Side-chain replacements in a minibinder against an Actinophytocola subtilisin inhibitor domain

The target was a subtilisin inhibitor domain-containing protein from Actinophytocola, possibly just one domain of the full protein.

Target sequence: MNLTRIGGALLAAALPFAVTGVASASTSTSLTLTLSSPDGVEEVVELECDPPGGSHPNAKSACVELHMAQGDFDKLADHQPSASCTMEYRPLTAEARGTWHGNPADWRHEFGNDCTLRAATGSVFRF

The starting design was a 69-residue minibinder: QKKKKRARRYFAILLRLRRAMKAGHKLSYRELKRLFYRIAREGAEYFTDRQYREFVEFLQDIREYKKKQ

Here is the predicted structure of the unmutated complex.
Amino acid sequence: MNLTRIGGALLAAALPFAVTGVASASTSTSLTLTLSSPDGVEEVVELECDPPGGSHPNAKSACVELHMAQGDFDKLADHQPSASCTMEYRPLTAEARGTWHGNPADWRHEFGNDCTLRAATGSVFRF
Amino acid sequence: QKKKKRARRYFAILLRLRRAMKAGHKLSYRELKRLFYRIAREGAEYFTDRQYREFVEFLQDIREYKKKQ
């Protein structure tokens, strides 16, 4: 009983741990980006942001475009120029899993062909 | 060479616009967004790490500016 109340002063000393943890959380953007076809996985890259990194060949551009979309992969199209795509059906599935600014990211979308994928996702799935 | 020069020019334009916004000048949100899109497409891969961070910070400033409109 009495030890619990004396422990309050020790809890104040633990506040430096919380500050250290907050600084670490600011770097948590780590995404696995996958392109697949009906035949299986075609390409996989890792993307880190802030700073940009991973195996993505265009990490800076991808991260900037994700920042403009506020991490919402459905809004990536809002920043792309209009495109005219054929009606050719060669489906690709784009997938993103991981963490965006400390929050879980789990997104998946099928596109009818590579043209519609690029028009919708810009640099993020250009690998 | 040509792409790095273009990225530097874009970044200089962004800095001038950020200063104008902080000084209270009225800026078109639509035109700012269109410029950011073009820079992302044409120049962002050639940013230094510092330019990348400042681009992201200005993007946040633009969002706060829009909320006050």

The site centered on a target helix carrying K60, S61, C63, V64, E65, H67 and M68. Around it lay the target's D50, P52, P57, N58 and Q70 and the stretch from D78 to P81. Structures and binding changes alike were computed from each variant's predicted interface, and none was measured.

The starting binder faced this site with helix 2, helix 3 and the loop between them. Each variant was made from the best design so far, called the current lead, and replacements always refer to binder positions.

Variant 1. R63H replaced a helix 3 arginine that hydrogen-bonded to the backbone of target H67 and M68 and rested against target Q70. Compared with the starting design, the binder carrying R63H showed a large gain in predicted affinity and became the current lead. The histidine lay against target M68 and Q70 without those hydrogen bonds, while binder Y52 gained contact with target K60 and lost its bond to target H67. A compact ring may have suited this spot better than a long, charged chain, though the contacts did not explain so large a gain.

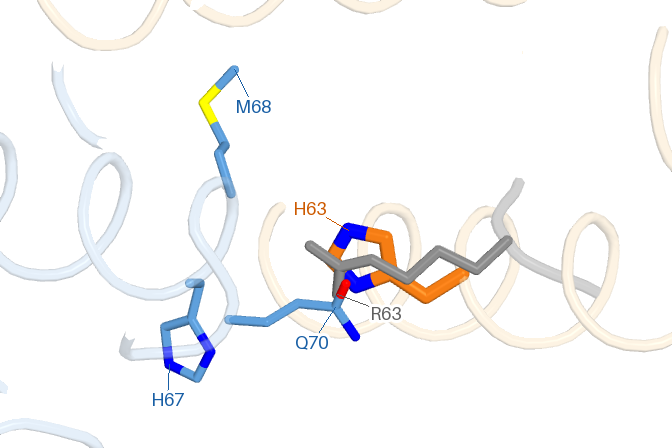
R63H is shown with the old side chain in gray, the new one in orange, and target H67, M68 and Q70 in blue. Only one of the repeated predictions is pictured each time, with dashes for its possible hydrogen bonds; the text goes by what most predictions agree on, which may be fewer bonds.

Variant 2. A40L enlarged a helix 2 alanine that sat against target V64 and hydrogen-bonded through its backbone to target S61. In the prediction, this variant seemed to bind far less strongly than the current lead. The leucine touched target V64, E65 and M68, but the bond to S61 disappeared. Alanine lets a helix approach a surface closely, and the added bulk probably disturbed that fit.

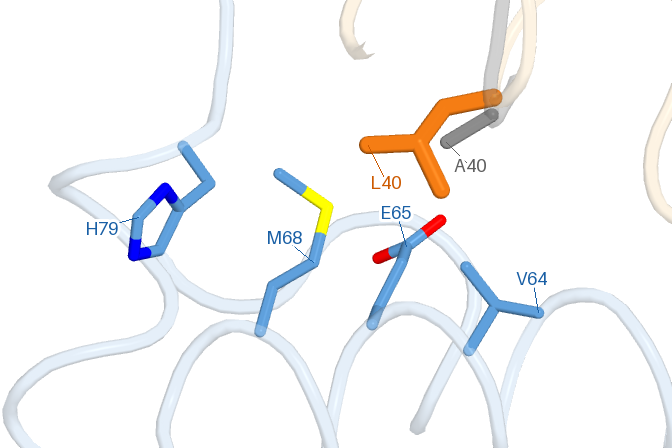
A40L is shown with target V64, E65, M68 and H79.

Variant 3. K33R/A40E/F47Q changed a helix 2 lysine lying on target H79, the alanine beside target V64, and a loop phenylalanine whose backbone bonded to target K60. Predicted affinity was greatly diminished versus the current lead. The binder could not be placed reliably, so no new contacts could be read. A glutamate near the target's nonpolar V64 and acidic E65 was a plausible problem, but its effect was not isolated.

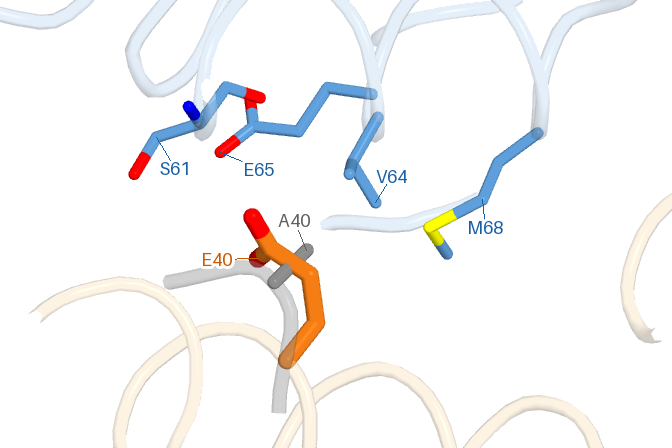
A40E is shown with target S61, V64, E65 and M68.

Variant 4. Y37K/A40T/E45A altered the same alanine, a helix 2 tyrosine against target H79 and Q80, and a loop glutamate that touched target N58 and hydrogen-bonded to target K60 and S61. Versus the current lead, it was predicted to bind much worse. The lysine kept the tyrosine's partners, the threonine met target E65 and the backbone of target H79, and the new alanine offered only a backbone bond to target S61. Crowding at binder position 40 and lost loop hydrogen bonds could both have contributed.

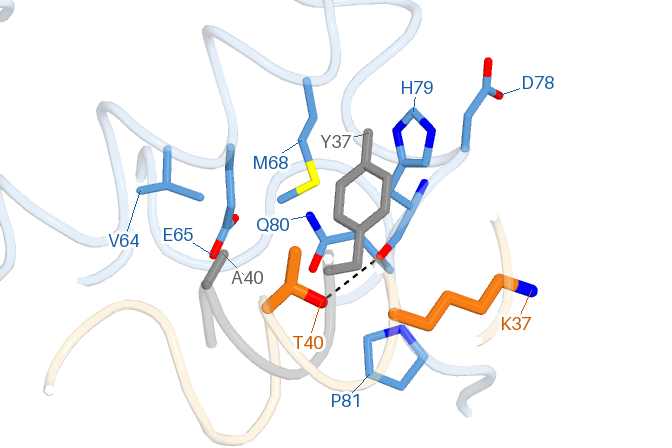
Y37K and A40T are shown with target V64, E65, M68 and D78 through P81.

Variant 5. K33H exchanged the lysine resting on target H79. Introducing it left predicted affinity about unchanged, and the current lead kept its lysine. The histidine preserved the H79 contact and also reached target M68. Either side chain apparently served here, and an extra contact did not amount to an advantage.

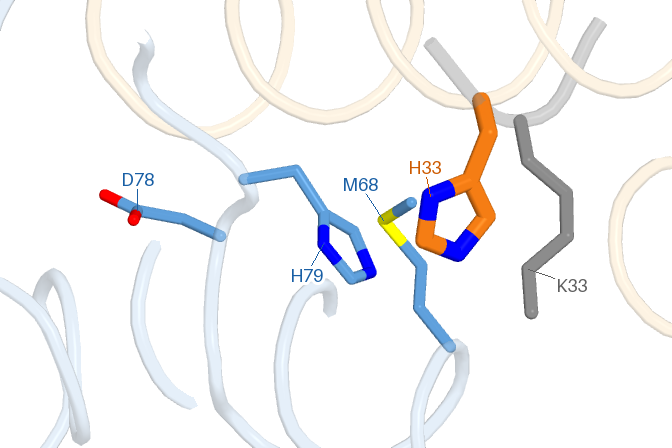
K33H is shown with target M68, D78 and H79.

Variant 6. H63I put a branched, nonpolar residue in place of the histidine against target M68 and Q70. The modelled binder was likely looser than the current lead and was set aside. The isoleucine touched only Q70, and binder Y52 lost both its hydrogen bond to target D50 and its contact with target C63. Isoleucine branches close to the backbone, which may have altered how helix 3 sat on the target.

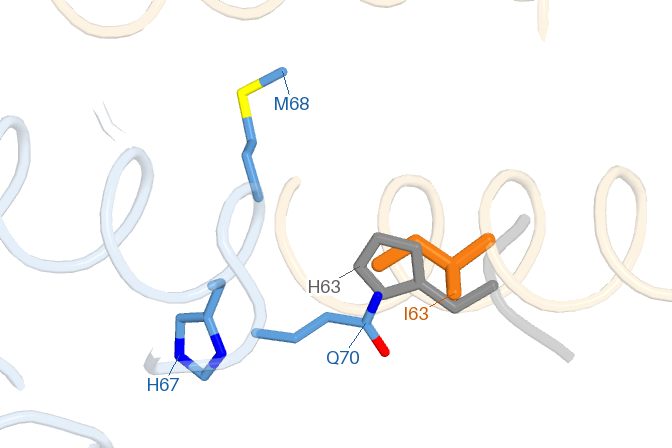
H63I is shown with target H67, M68 and Q70.

Variant 7. F36M/Y52M/V56T replaced a helix 2 phenylalanine on target M68, a helix 3 valine on target H67, and the tyrosine that bonded to target D50 while covering target P52, K60, C63 and V64. In comparison to the current lead, this binder showed a loss of predicted affinity. Binder M36 and T56 kept their predecessors' partners, but M52 touched only target K60, and the salt bridge from binder D49 to that lysine was lost. Removing the tyrosine's broad ring and hydroxyl was a likely cause, although it was not tested alone.

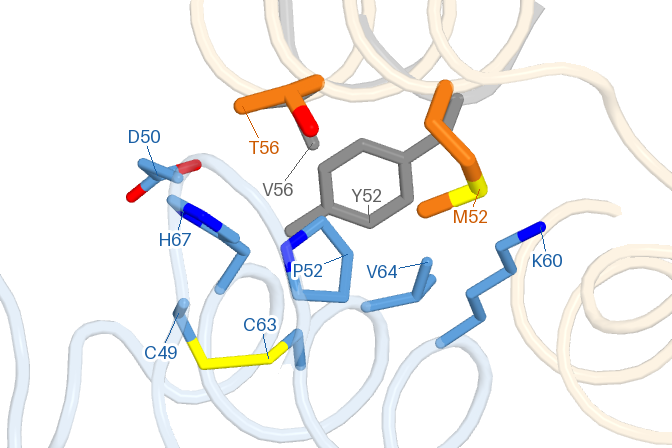
Y52M and V56T are shown with target C49, D50, P52, K60, C63, V64 and H67.

Variant 8. A40V/Y52E/V56L changed the alanine on target V64, the tyrosine reaching from target D50 to V64, and the valine on target H67. By computation, it appeared to bind far less strongly than the current lead. No dependable arrangement of the complex emerged. Valine may have crowded binder position 40, and glutamate would have put a negative charge near target D50 while removing the aromatic ring.

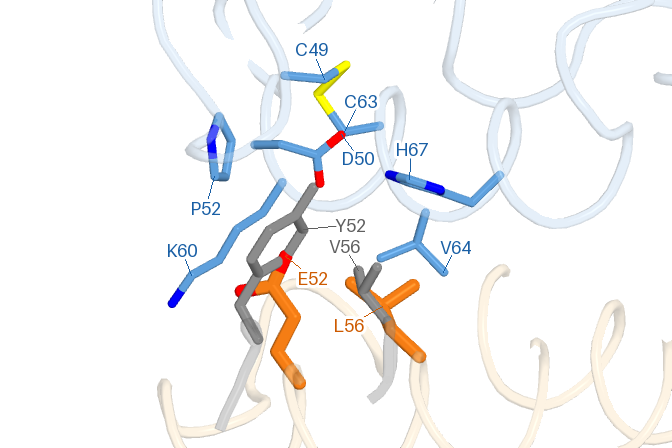
Y52E and V56L are shown with target C49, D50, P52, K60, C63, V64 and H67.

Variant 9. A40L/R41Y/T48M again replaced the alanine on target V64, along with a helix 2 arginine that grazed target S61, E65 and P81 and a loop threonine that brushed target K60. Predicted affinity fell far below that of the current lead. The binder's position on the target was too uncertain to interpret. Since A40L alone had caused a large predicted loss, little could be learned about its companions.

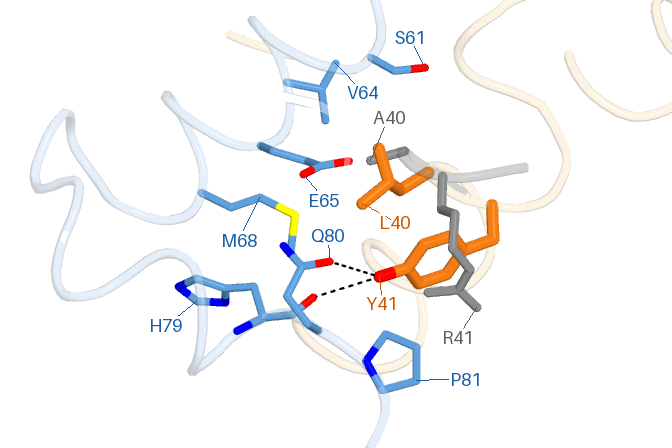
A40L and R41Y are shown with target S61, V64, E65, M68 and H79 through P81.

Variant 10. F36L/Y37E/E45Q changed the phenylalanine on target M68, the tyrosine on target H79 and Q80, and the loop glutamate at target N58, K60 and S61. Versus the current lead, it was predicted to bind better, and all three replacements were carried forward alongside R63H. Binder L36 only skimmed target M68, whereas E37 touched M68 and hydrogen-bonded to target H79, and binder K33 traded its H79 contact for a bond to the backbone of target D78. Binder Q45 bonded to the backbone of target P57, A59, K60 and S61. Unlike a charged glutamate, glutamine can donate hydrogen bonds to backbone carbonyls, which may have helped, though the gain belonged to the combination.

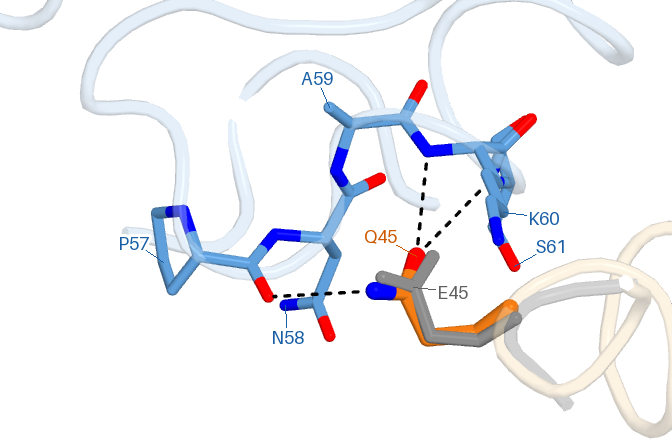
E45Q is shown with target P57, N58, A59, K60 and S61.

Variant 11. A23G removed the methyl group of a helix 1 alanine that had no persistent contact with the target. Introducing it left computed affinity essentially unchanged, and it was not kept. The glycine also made no lasting contact, so its position outside the interface probably explained the tolerance.

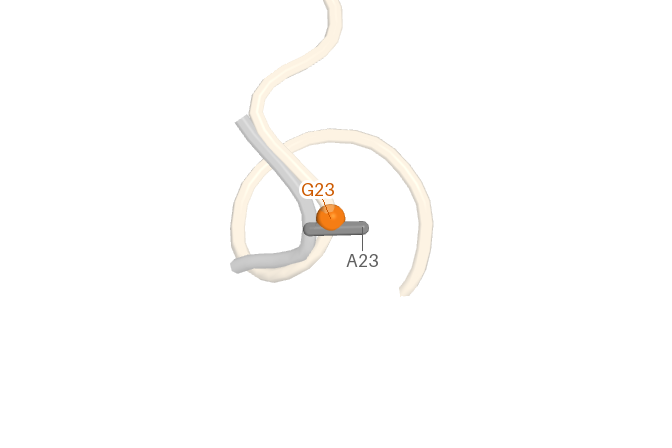
A23G is shown with no target residue near enough to draw.

Variant 12. L59V shortened a helix 3 leucine that leaned on target M68. The modelled binder was likely on par with the current lead, which retained leucine. The valine touched target H67 and M68, and binder H63 regained contact with M68. Either nonpolar side chain seemed able to cover this patch.

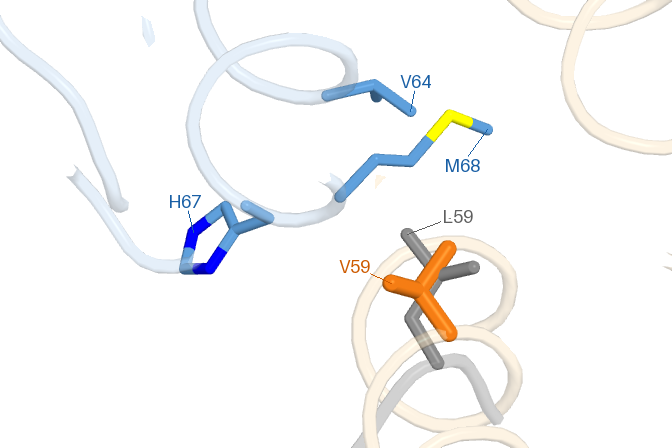
L59V is shown with target V64, H67 and M68.

Variant 13. I39V trimmed a helix 2 isoleucine with no consistent target partner. Compared with the current lead, the binder carrying it showed no real change in predicted affinity, and isoleucine stayed. The valine likewise remained off the interface, suggesting that a conservative replacement was tolerated even next door to the sensitive binder A40.

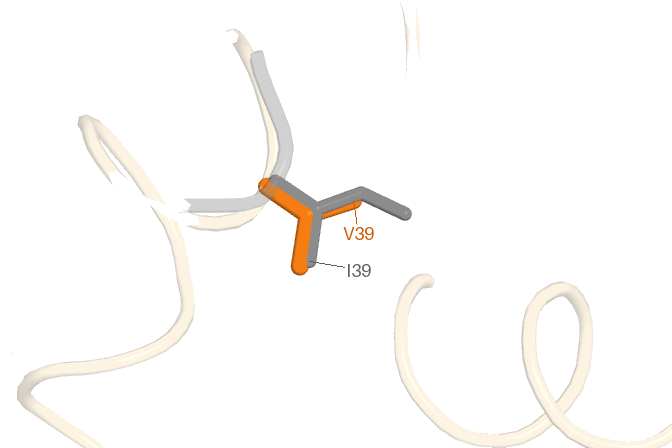
I39V is shown with no target residue within drawing range.

Variant 14. Q45H/F55W/H63Y replaced the glutamine bonded to the target backbone between P57 and S61, a helix 3 phenylalanine on target V64, and the histidine that by now hydrogen-bonded to target Q70. In the prediction, this variant seemed to bind far less strongly than the current lead. Binder H45 kept only a backbone bond to target S61, while W55 spread over target V64, H67 and M68, and Y63 touched target Q70 and bonded to the M68 backbone. Binder K33 and A40 both lost their hydrogen bonds to the target. The depleted loop network, the larger rings, or both may have been responsible.

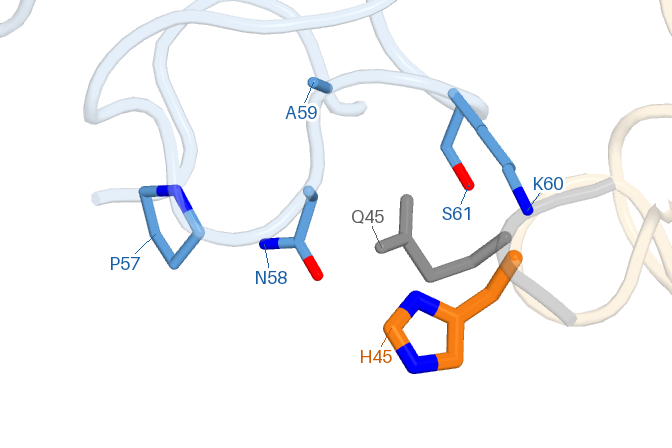
Q45H is shown with target P57 through S61.

Variant 15. L59V/Q60E/K67R changed three helix 3 residues: the leucine on target M68, a glutamine in glancing contact with target H67, and a lysine without a regular partner. Predicted affinity was retained at about the level of the current lead, and none of the replacements was adopted. The valine again met target H67 and M68, the glutamate only grazed H67, and the arginine stayed unengaged. Binder F55 and H63 gained contacts with target M68, apparently without net benefit.

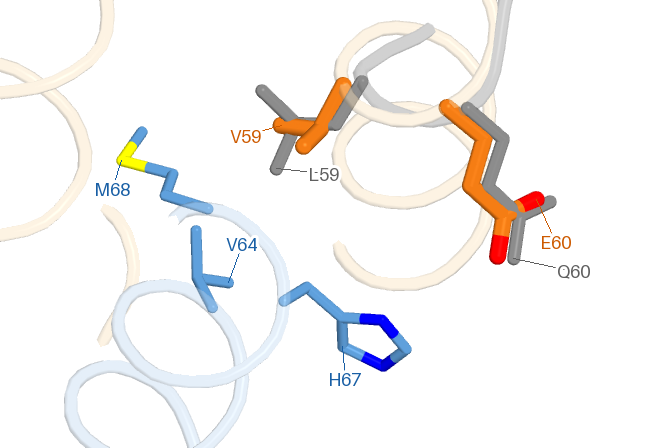
L59V and Q60E are shown with target V64, H67 and M68.

Variant 16. Q45A removed the amide from the loop residue that touched target N58 and bonded to the surrounding backbone. Versus the current lead, it was predicted to bind worse. The alanine scarcely reached target K60 and S61, and binder A40 lost its hold on target S61 and V64. This single replacement suggested that the glutamine both anchored the loop and helped seat helix 2.

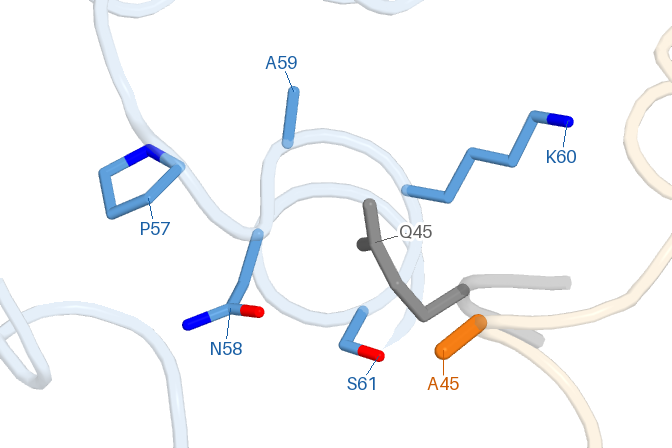
Q45A is shown with target P57 through S61.

Variant 17. H63L replaced the histidine that lay against target Q70 and hydrogen-bonded to it. Introducing leucine left predicted affinity about the same, and histidine was kept. The leucine still touched Q70, so the hydrogen bond appeared dispensable. Isoleucine's poorer showing may therefore have reflected shape more than lack of polarity, although it was tried in an earlier lead.

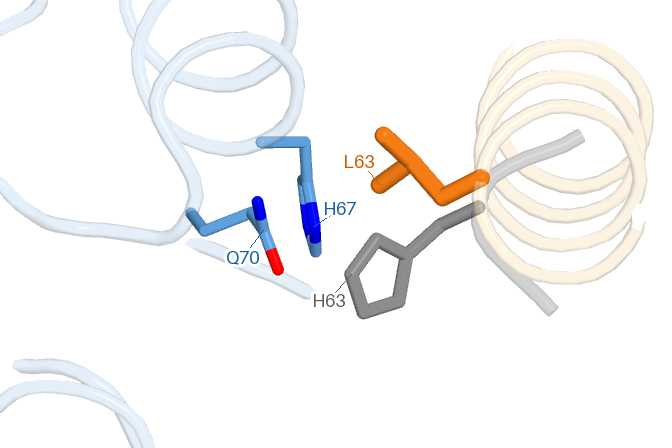
H63L is shown with target H67 and Q70.

Variant 18. L17Y/E54L/L59V changed a helix 1 leucine and a helix 3 glutamate, neither in sustained contact with the target, plus the leucine on target M68. The modelled binder was likely far looser than the current lead. Binder Y17 and L54 stayed off the interface, V59 touched target H67 and M68, and binder H63 gained contact with M68, none of which explained the loss. Because L59V alone had been neutral, one or both of its companions may have disturbed the binder's own fold.

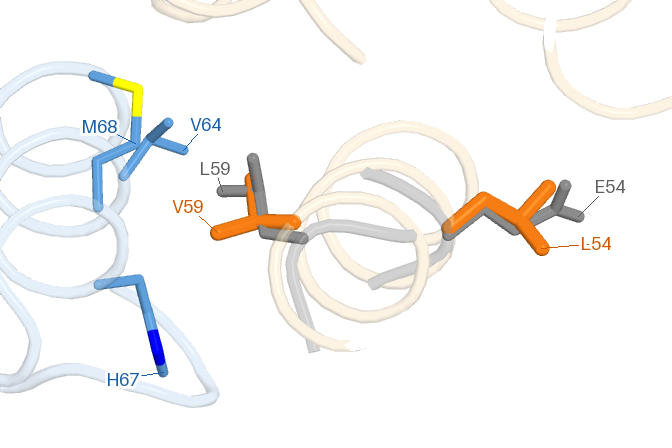
L59V and E54L are shown with target V64, H67 and M68.

The best design overall was variant 10, which differed from the start by F36L/Y37E/E45Q/R63H. It was predicted to bind far better than the starting design, with a confidently modelled interface.

Final sequence: QKKKKRARRYFAILLRLRRAMKAGHKLSYRELKRLLERIAREGAQYFTDRQYREFVEFLQDIHEYKKKQ

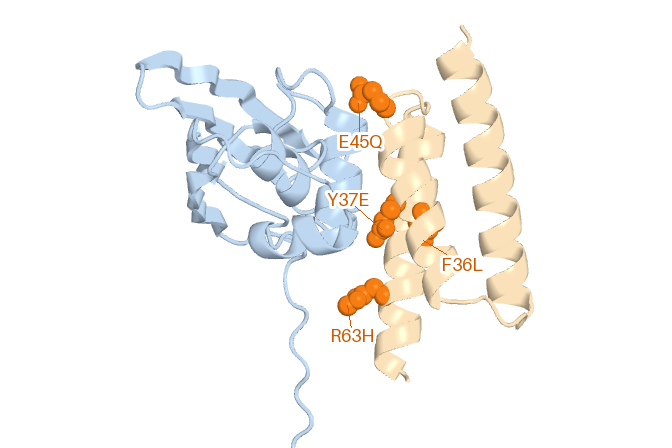
The final complex is shown with the target in pale blue, the binder in pale orange, and the side chains of F36L/Y37E/E45Q/R63H as orange spheres.

The predictions favored close, nonpolar coverage of target V64, H67 and M68, supplied by binder A40, A44, F55, V56 and L59, with valine also acceptable at 59. Binder position 40 did best as alanine: every variant with something larger fared far worse, although only leucine was tested alone. Tyrosine was preferred at binder position 52, where it joined broad packing to a hydrogen bond with target D50, but that evidence came from combined replacements.

Around this core, the predictions favored glutamine at binder position 45, bonding to the target backbone between P57 and S61, in company with leucine at binder position 36 and glutamate at 37, the latter facing target H79. Histidine or leucine suited binder position 63, beside target Q70. They argued against arginine or isoleucine there, against adding bulk at 40 or giving up the amide at 45 or the ring at 52, and against assuming that replacements outside the interface were harmless.